Designing an antibody Fv against a Thauera DUF6858 protein

The target is a DUF6858 family protein from Thauera sp., possibly a single domain of it. The site spans its N-terminal strands, neighbouring helices and the loops beside them.

Target sequence: MQSKLLADKYPIHVLELAKNETEYAHLDDLLKAIEARAAADPTVRLIATFDHLSHTRQIGGEIRPDILAAKNLIFCFGVKLLDPAMMAVRPRSIGFAELPDRFVVSFLEAPMPEANRKMIEWVSALRKAA

Starting Fv: VH: QVQLQQSGPGLVKPSGTLSLTCAVSGASILDDVFWSWVRQSPGRGLEWIGGINSDGTTEYSPSLKSRVTMSVDQPKNQFSLHLTSVTAADTAVYYCARFRSRIMYWGQGTLVTVSS VL: DIQLTQSPSSLSVSVGDRVTITCRASQAISSLLAWYQQKPGKAPKLLLYAADRLHSGVPSRFSGSGSGTDFTLTISSLQPEDFATYYCQHSWSGIFFGGGTKVEIK

Structure prediction before any mutation:
Amino acid sequence: MQSKLLADKYPIHVLELAKNETEYAHLDDLLKAIEARAAADPTVRLIATFDHLSHTRQIGGEIRPDILAAKNLIFCFGVKLLDPAMMAVRPRSIGFAELPDRFVVSFLEAPMPEANRKMIEWVSALRKAA
Amino acid sequence: QVQLQQSGPGLVKPSGTLSLTCAVSGASILDDVFWSWVRQSPGRGLEWIGGINSDGTTEYSPSLKSRVTMSVDQPKNQFSLHLTSVTAADTAVYYCARFRSRIMYWGQGTLVTVSS
Amino acid sequence: DIQLTQSPSSLSVSVGDRVTITCRASQAISSLLAWYQQKPGKAPKLLLYAADRLHSGVPSRFSGSGSGTDFTLTISSLQPEDFATYYCQHSWSGIFFGGGTKVEIK
């Protein structure tokens, strides 16, 4: 998994996963696997899945032709809400994109080390054991 | 430009409470960052104590968590460290720091001595 | 806790030498490792992050490598201003620092 700056500005973690490097055949299988890991953590609240590709089509937006599917899993780590302005940075999301030959799984880095560790562990587990 | 200005007493009696405050200028305490404390003892290396984000969520070093609390004072744009039941082993230079995107920006450091 | 062990604890070297410092994590931490330089009486300064990414304004003689458990900081040709103590730091689970490596003039 790589750390990088999206648009030279936003720190993200990215896994590019060839379809032969994972046991999962479809984007929804990857998403369900992460969902199950998040559900097992009592400090995590699952919220929703968002189909970004269907959304972009419905509004007539431009889509790169090789993006076959795009979804977000939406969830939250927070167990406290002590500042109303925190709603600007919650909830969190892991994004999933399917290409002909691979998947791209990515998320924005959280400031809390434990939150980043959890998301990195969940996403890294999508790759087959050697 | 972000600046971190530390304040607090440089001398604390054994069994007392070490209390330090870090004033933030050039940025908001409400930024999506991890406001951190690190210490360095004279004969030792660096030790992370813990951190707090703007909503009061904390993560503390496992070795210190039973004695540590941290808080954010939004009106004053400050965050604070409290370490209870101090001993001579807690004598160190204490740094506040801004941790974001794996980058730590450090304050100037404050020597705190635990002595009778 | 994931411990970081730095080697060596100190080095006695000359200007122009190639310096190599190692940092070993007790468990895999991906590439979530940073290197800091500290001079006496000063706060540490960031050199590298994400194991091999050079921080803005840091001279290119500094480089980093590694992922997982074994990491290396290299100074290709030591300069007089490089005599300092160097720390590795991970942000995998909490934030932890290595014990430091003091680079001294021979």
């Amino acid at each position: 998994m790589q750390s990088k700056l999206l648009a030279d500005k936003y720190p993200i973690h990215v896994l590019e996963l060839a379809k032969n490097e994972t046991e999962y055949a479809h984007l929804d299988d990857l998403l369900k696997a992460i969902e199950a890991r998040a559900a097992a953590d009592p400090t995590v609240r699952l919220i929703a899945t968002f189909d970004h590709l269907s959304h972009t089509r419905q509004i007539g937006g431009e889509i790169r032709p090789d993006i076959l599917a795009a979804k977000n899993l939406i969830f939250c780590f927070g167990v406290k809400l002590l500042d109303p302005a925190m709603m600007a940075v919650r909830p969190r999301s892991i994004g999933f994109a399917e290409l002909p030959d691979r998947f791209v799984v990515s998320f924005l880095e959280a400031p809390m080390p434990e939150a980043n560790r959890k998301m990195i562990e969940w996403v890294s587990a999508l790759r087959k054991a050697a | 430009q972000v600046q971190l200005q530390q304040s607090g007493p440089g001398l604390v009696k054994p069994s007392g409470t070490l209390s330090l405050t870090c004033a933030v200028s050039g940025a908001s305490i409400l930024d999506d960052v991890f406001w951190s404390w690190v210490r360095q003892s004279p004969g030792r290396g660096l030790e992370w104590i813990g951190g707090i984000n703007s909503d009061g969520t904390t993560e503390y070093s496992p070795s210190l968590k039973s004695r540590v609390t941290m808080s954010v004072d939004q009106p004053k744009n400050q965050f604070s460290l409290h370490l209870t039941s101090v001993t001579a082993a807690d004598t160190a230079v204490y740094y506040c720091a801004r941790f974001r995107s794996r980058i730590m920006y450090w304050g100037q450091g404050t020597l705190v001595t635990v002595s009778s | 806790d994931i411990q970081l062990t730095q080697s060596p604890s100190s080095l006695s070297v000359s200007v122009g030498d190639r310096v190599t410092i190692t940092c070993r994590a007790s468990q895999a931490i991906s590439s979530l490792l940073a290197w800091y330089q500290q001079k006496p009486g000063k706060a540490p300064k960031l050199l590298l992050y994400a194991a091999d990414r050079l921080h803005s304004g840091v001279p290119s003689r500094f480089s980093g490598s590694g992922s997982g458990t074994d990491f290396t900081l290299t100074i290709s040709s030591l300069q007089p201003e490089d005599f300092a103590t160097y720390y590795c730091q991970h942000s995998w689970s909490g934030i932890f620092f290595g014990g430091g490596t003091k680079v001294e003039i021979k």

All structures and binding effects here come from computation rather than measurement. Numbering is sequential along each chain. Binder residues are marked VH or VL, and unmarked residues belong to the target. Each candidate is built on and compared with the incumbent, the best design so far.

1. VH Phe34 rests on the target's Pro111, Met112 and Pro113. What does VH Phe34Leu do? Predicted binding is weaker, and the starting design stays. No reliable pose emerges, so lost coverage of this nonpolar loop is only a possible explanation.

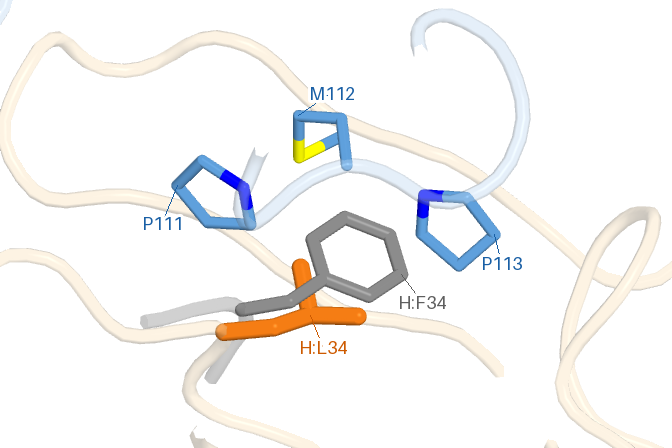
VH Phe34Leu beside Pro111, Met112 and Pro113, with the old side chain gray, the new one orange and target residues blue. Here and below, any dashes link polar atoms that lie close in one sampled model; a bond that most other predictions lack is treated as absent in the text.

2. VH Arg102 hydrogen-bonds to His13 and forms a salt bridge with Glu109. How does VH Arg102Tyr fare? The mutation is predicted to be harmful and is dropped. Tyrosine cannot form that bridge, but the complex is too uncertain to identify the cause.

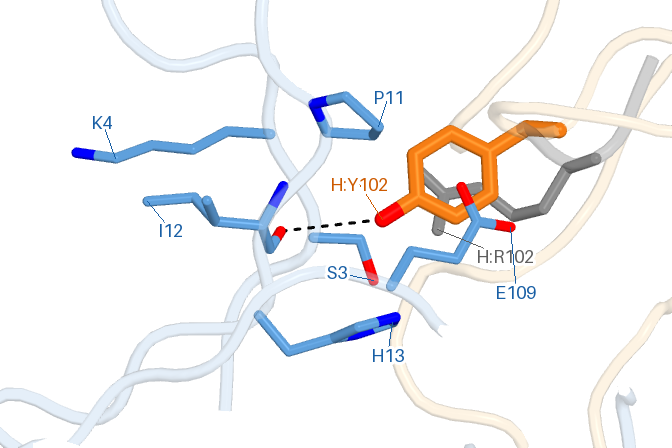
VH Arg102Tyr with Pro11, His13 and Glu109.

3. VL Ser31 only grazes Ser3. What follows from VL Ser31Asp? Predicted affinity is higher, making this the incumbent. The aspartate sits against Ser3 and hydrogen-bonds to both its backbone and side chain, while VH Arg102 also reaches Ser3. The carboxylate probably secures the target's N-terminal strand.

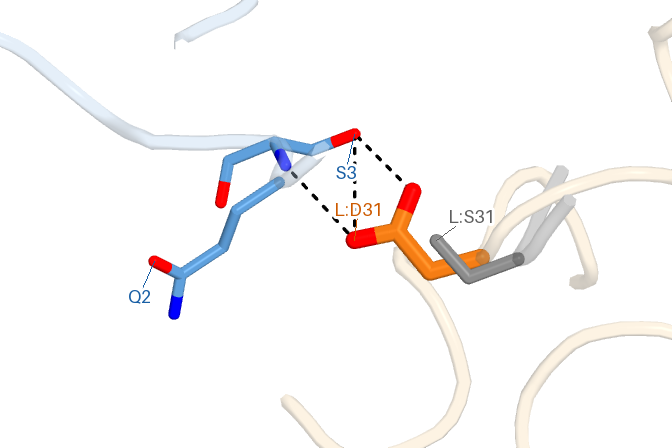
VL Ser31Asp with Gln2 and Ser3.

4. VL Ser93 hydrogen-bonds to Glu114. What is the effect of VL Ser93Gly? This candidate is expected to be a stronger binder and takes over. Glycine merely brushes Pro113, Glu114 and Arg117, but VH Glu59 now settles against Met112 and Glu114 without its earlier close approach of like charges. Removing the side chain may let the interface seat more comfortably.

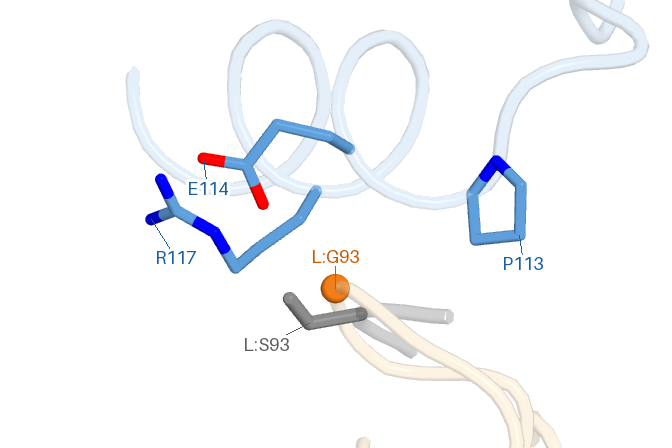
VL Ser93Gly with Pro113, Glu114 and Arg117.

5. VH Asp32 pairs with Arg92 and touches Val89 and Pro111, VH Asp55 pairs with Arg90 and touches Lys80, and VL Gly93 makes little contact. What happens with VH Asp32Ile, VH Asp55Tyr and VL Gly93Trp together? Predicted binding is far weaker, so the incumbent stands. There is no dependable pose. Losing two salt bridges while adding bulk is a plausible cause, though no single mutation can be blamed.

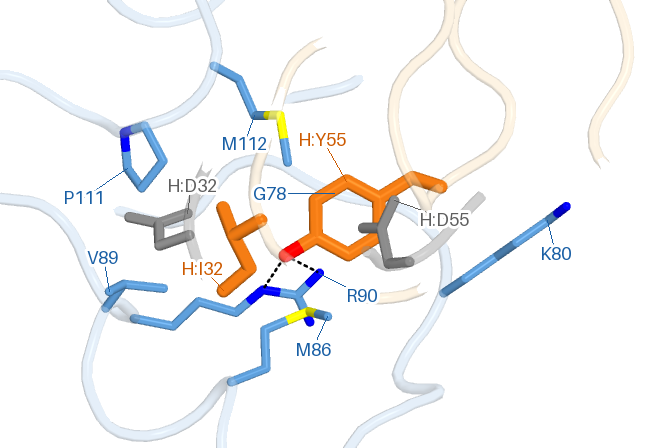
VH Asp55Tyr and VH Asp32Ile with Lys80, Val89, Arg90 and Pro111.

6. VH Asp55 meets Lys80 and Arg90, VH Thr57 lies on Met112, and VH Arg102 bonds to Ser3 and Glu109. How do VH Asp55Leu, VH Thr57Leu and VH Arg102Tyr combine? The set is predicted to be damaging and is discarded. VH Leu55 touches Asp83 and Met86, VH Leu57 touches Lys80, and the tyrosine spreads over Ser3, Pro11, His13 and Glu109. This packing may not repay the lost charge pairing, even though VH Arg100 picks up a bridge to Glu109.

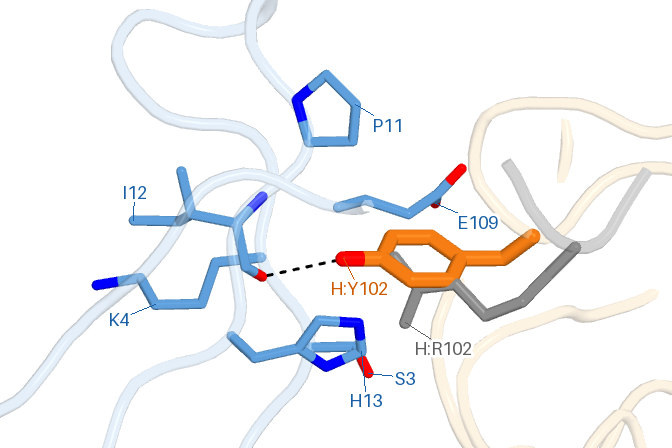
VH Arg102Tyr with Ser3, Pro11, Ile12, His13 and Glu109.

7. VH Val33 skims Pro111, and VH Thr57 lies on Met112. What do VH Val33Ser and VH Thr57Asp bring? The pair is predicted to be helpful, and both are kept. The serine remains marginal, the aspartate forms a salt bridge with Lys80, and VH Arg102 trades its Ser3 hydrogen bond for bonds to the Lys4 and Ile12 backbone. The new bridge may contribute, but the mutations are not tested separately.

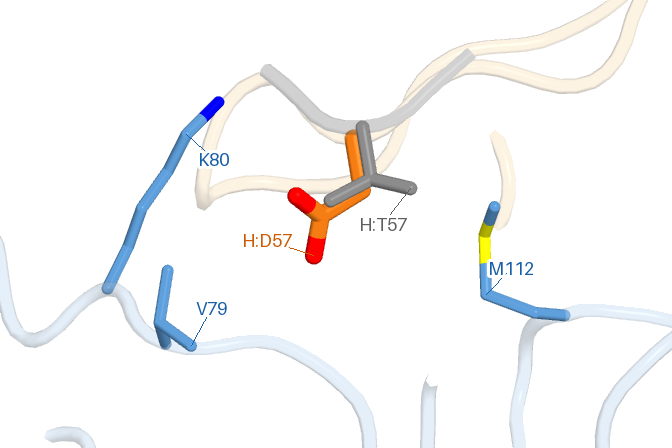
VH Thr57Asp with Val79, Lys80 and Met112.

8. VL Ser91 scarcely reaches Pro113. What comes of VL Ser91Lys? Predicted affinity is lower, and serine stays. Lysine forms a salt bridge with Glu109, but VH Arg102 loses its backbone hydrogen bond there. The added charge may compete for a glutamate that is already well served.

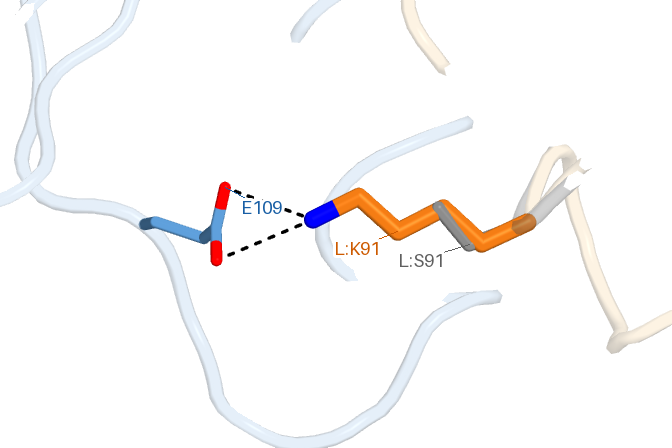
VL Ser91Lys with Glu109.

9. VH Asp32 pairs with Arg92 and touches Pro111, while VH Ser54 grazes Met86. What about VH Asp32Tyr with VH Ser54Trp? The candidate is expected to be a weaker binder and is set aside. Tyrosine contacts Val89, Arg92 and Pro111, hydrogen-bonding to the arginine, and tryptophan lies on Met86. The extra packing may be worth less than the salt bridge, although either mutation could be responsible.

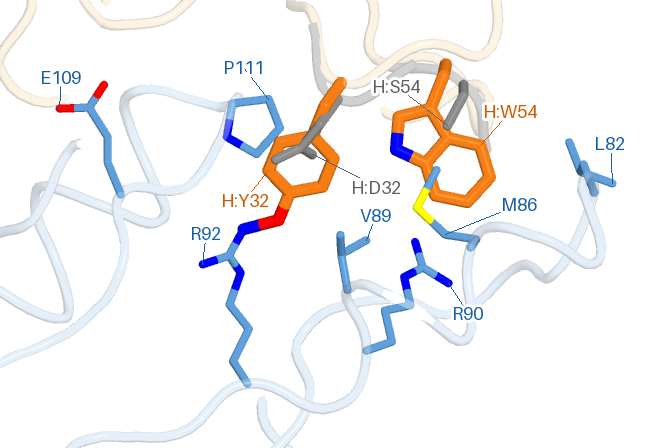
VH Asp32Tyr and VH Ser54Trp with Met86, Val89, Arg92 and Pro111.

10. VH Phe34 covers Pro111 to Pro113, VH Glu59 touches Met112 and bonds to the Glu114 backbone, and VL Tyr49, in the framework, skims Leu5. How do VH Phe34Leu, VH Glu59Gln and VL Tyr49Glu fare? Together they are predicted to be advantageous, and all join the incumbent. Leucine retains Pro113, glutamine keeps the backbone bond, and glutamate still only skims Leu5, while VL Arg53 gains a bond to the Ser3 backbone. Removing a negative charge near Glu114 may help. Since the leucine loses on its own in candidate 1, its companions or the changed background presumably compensate.

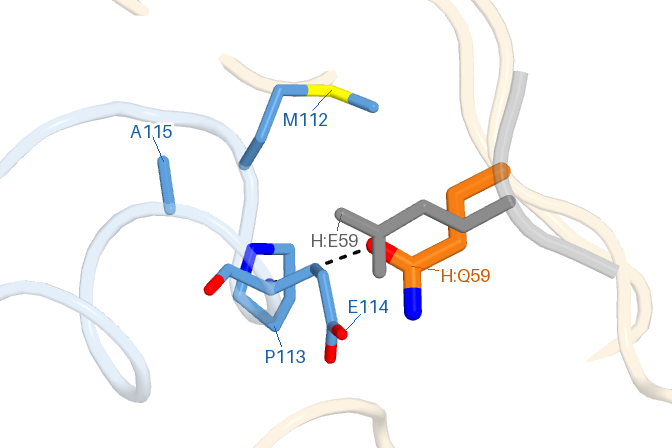
VH Glu59Gln with Met112, Pro113 and Glu114.

11. VL Glu49 has only glancing contact with Leu5. What does the reversal VL Glu49Tyr do alone? It is predicted to be harmful, so glutamate stays. Tyrosine touches Leu5 just as lightly, which leaves the result unexplained locally. VH Arg102 does lose its bond to the Ile12 backbone, suggesting an indirect effect.

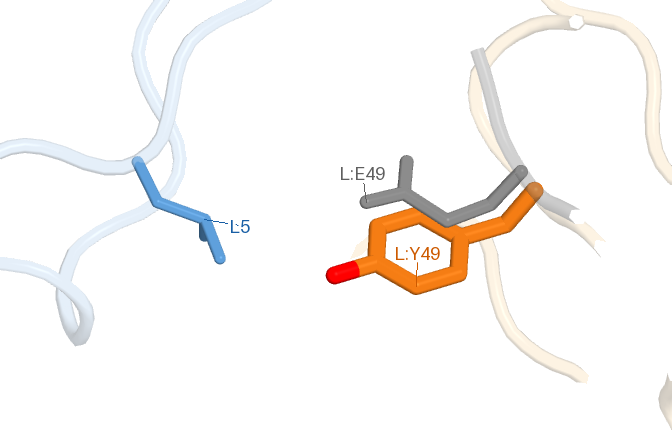
VL Glu49Tyr with Leu5.

12. VH Arg102 touches Ser3 and Pro11, bonds to the Lys4 and Ile12 backbone, and pairs with Glu109. What is the result of VH Arg102Ser? The mutation is predicted to be tolerated, with binding about unchanged, and the incumbent remains. Serine preserves the backbone hydrogen bond to Glu109 and adds another through its hydroxyl. A small polar group apparently suffices, so a long list of contacts can overstate a residue's value.

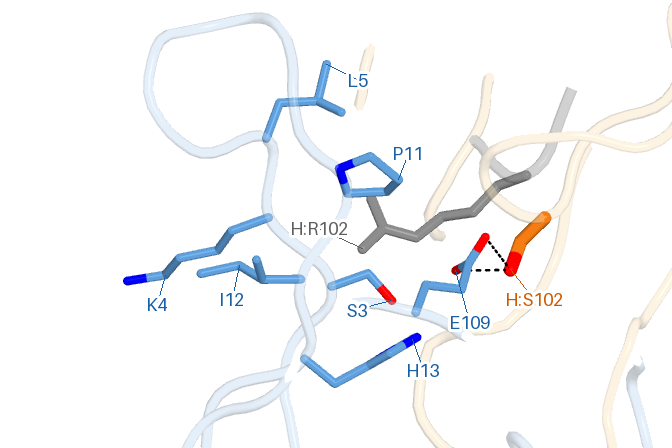
VH Arg102Ser with Ser3, Lys4, Pro11, Ile12 and Glu109.

13. VH Leu34 rests on Pro113. How does the isomer swap VH Leu34Ile turn out? Predicted affinity is much lower, and leucine is retained. Isoleucine contacts Pro111 and Met112 instead of Pro113. Branching next to the backbone may fit this loop poorly, though the contacts hardly explain so large a loss.

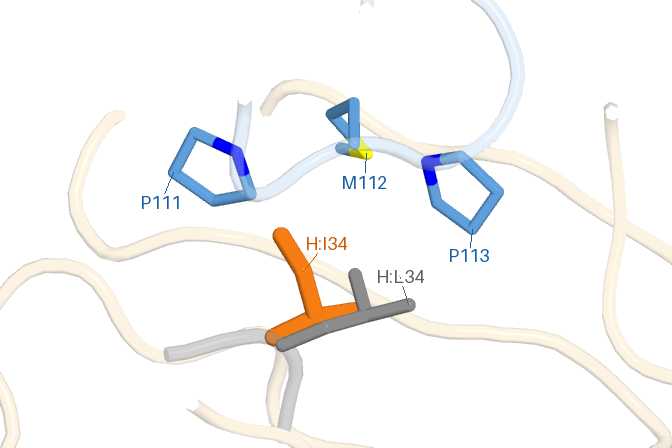
VH Leu34Ile with Pro111, Met112 and Pro113.

14. VH Leu34 touches Pro113, VH Ser54 touches Met86, VH Gln59 bonds to the Glu114 backbone, and VL Asp31 holds Ser3. What happens with VH Leu34Ile, VH Ser54Arg, VH Gln59Val and VL Asp31Trp? This candidate is expected to be a far weaker binder and is rejected. It cannot be placed on the target with confidence. It repeats the costly isoleucine and removes two hydrogen-bonding side chains, any of which might contribute.

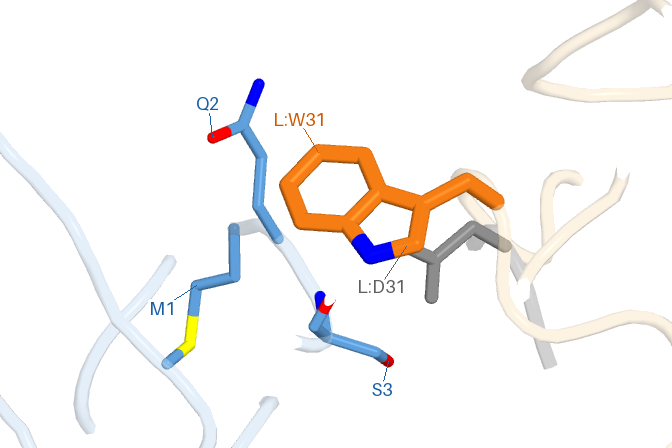
VL Asp31Trp, laid onto the earlier design's pose, with Met1, Gln2 and Ser3.

15. VL Trp92 lies across Arg117, Ile120 and Glu121 on a target helix. What does VL Trp92Lys do? It is predicted to be highly damaging, and tryptophan stays. Lysine contacts only Arg117, with no bridge to Glu121. VH Asp57 also loses its bridge to Lys80, and VL Ile95 leaves Pro113. The broad ring probably anchors the Fv in a way that a flexible, charged chain cannot.

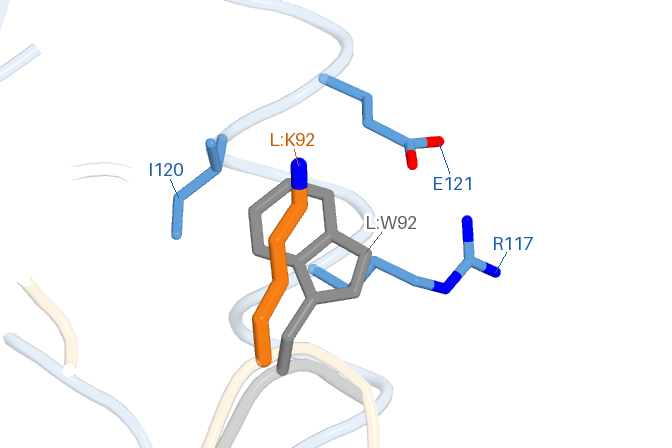
VL Trp92Lys with Arg117, Ile120 and Glu121.

16. VH Ser33 brushes Pro111, VH Asp57 pairs with Lys80, and VL Gly93 sits lightly by Pro113, Glu114 and Arg117. What follows from VH Ser33Phe, VH Asp57Trp and VL Gly93Asn? Predicted binding is much weaker, and none is kept. Phenylalanine adds little contact, tryptophan reaches Phe77 and Met112, and asparagine hydrogen-bonds to Arg117. Losing both the Lys80 bridge and the bond from VH Gln59 to Glu114 may outweigh these gains.

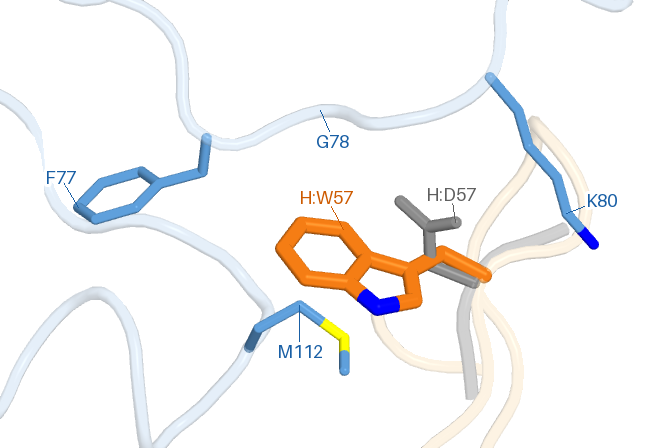
VH Asp57Trp with Phe77, Lys80 and Met112.

17. VH Ser33 brushes Pro111, VH Asn53 touches Met112, VH Ser54 touches Met86, and VL Glu49 skims Leu5. How do VH Ser33Val, VH Asn53Leu, VH Ser54Gly and VL Glu49Tyr combine? Predicted affinity is higher, and all four are adopted. Leucine covers Pro111 and Met112, and VH Asp57 and VH Gln59 also close on Met112. Glycine makes no lasting contact, while valine and tyrosine stay peripheral. Better nonpolar coverage of the loop is a likely reason, though no mutation is isolated and the tyrosine is unfavorable alone in candidate 11.

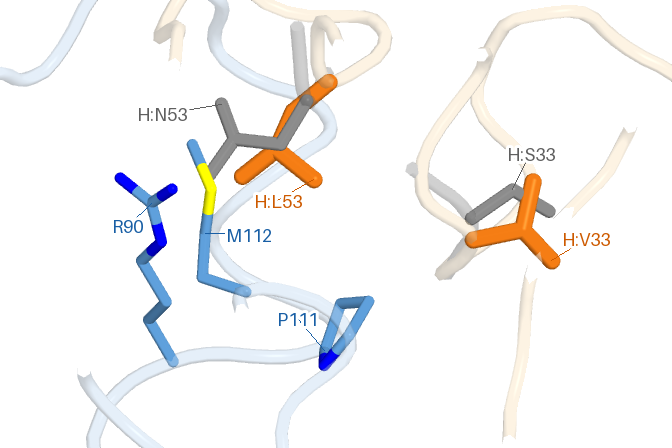
VH Asn53Leu and VH Ser33Val with Arg90, Pro111 and Met112.

Candidate 17 is the best design overall, with a confidently modelled interface and far stronger predicted binding than the start. Its net mutations are Phe34Leu, Asn53Leu, Ser54Gly, Thr57Asp and Glu59Gln in VH, and Ser31Asp and Ser93Gly in VL.

Final Fv: VH: QVQLQQSGPGLVKPSGTLSLTCAVSGASILDDVLWSWVRQSPGRGLEWIGGILGDGDTQYSPSLKSRVTMSVDQPKNQFSLHLTSVTAADTAVYYCARFRSRIMYWGQGTLVTVSS VL: DIQLTQSPSSLSVSVGDRVTITCRASQAISDLLAWYQQKPGKAPKLLLYAADRLHSGVPSRFSGSGSGTDFTLTISSLQPEDFATYYCQHSWGGIFFGGGTKVEIK

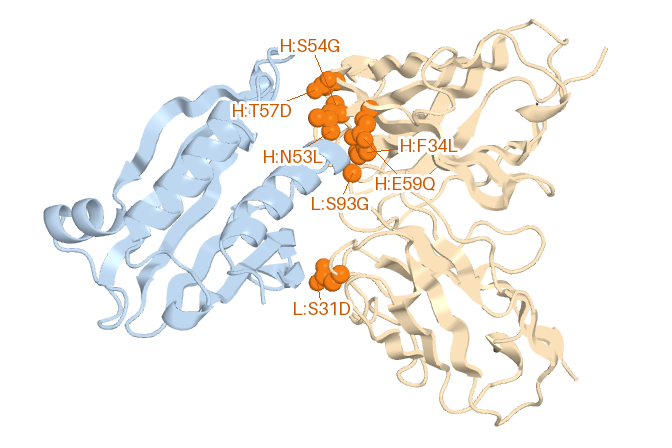
The final complex, with the target pale blue, the binder pale orange and side chains that differ from the start as orange spheres.

The predictions favor a binder that covers the target's Pro111 to Pro113 loop with well-fitted nonpolar side chains, here VH Leu34, VH Leu53 and VL Ile95, and lays the broad ring of VL Trp92 across Arg117, Ile120 and Glu121. Around this core they favor short acids: VH Asp32 for Arg92, VH Asp55 for Arg90 and VL Asp31 for Ser3. VH Asp57 can pair with Lys80, though in the final model it rests on Met112. VH Gln59 supplies a neutral hydrogen bond to the Glu114 backbone, and glycine suits VL position 93. Glu109 takes polar partners, finally VH Arg100 and VH Ser101, while VH position 102 accepts arginine or serine.

The predictions argue against isoleucine at VH 34, tyrosine at VH 102 and lysine at VL 91 or VL 92. Every candidate that trades an interface aspartate for a hydrophobic or aromatic residue also has weaker predicted binding, although each carries other mutations too.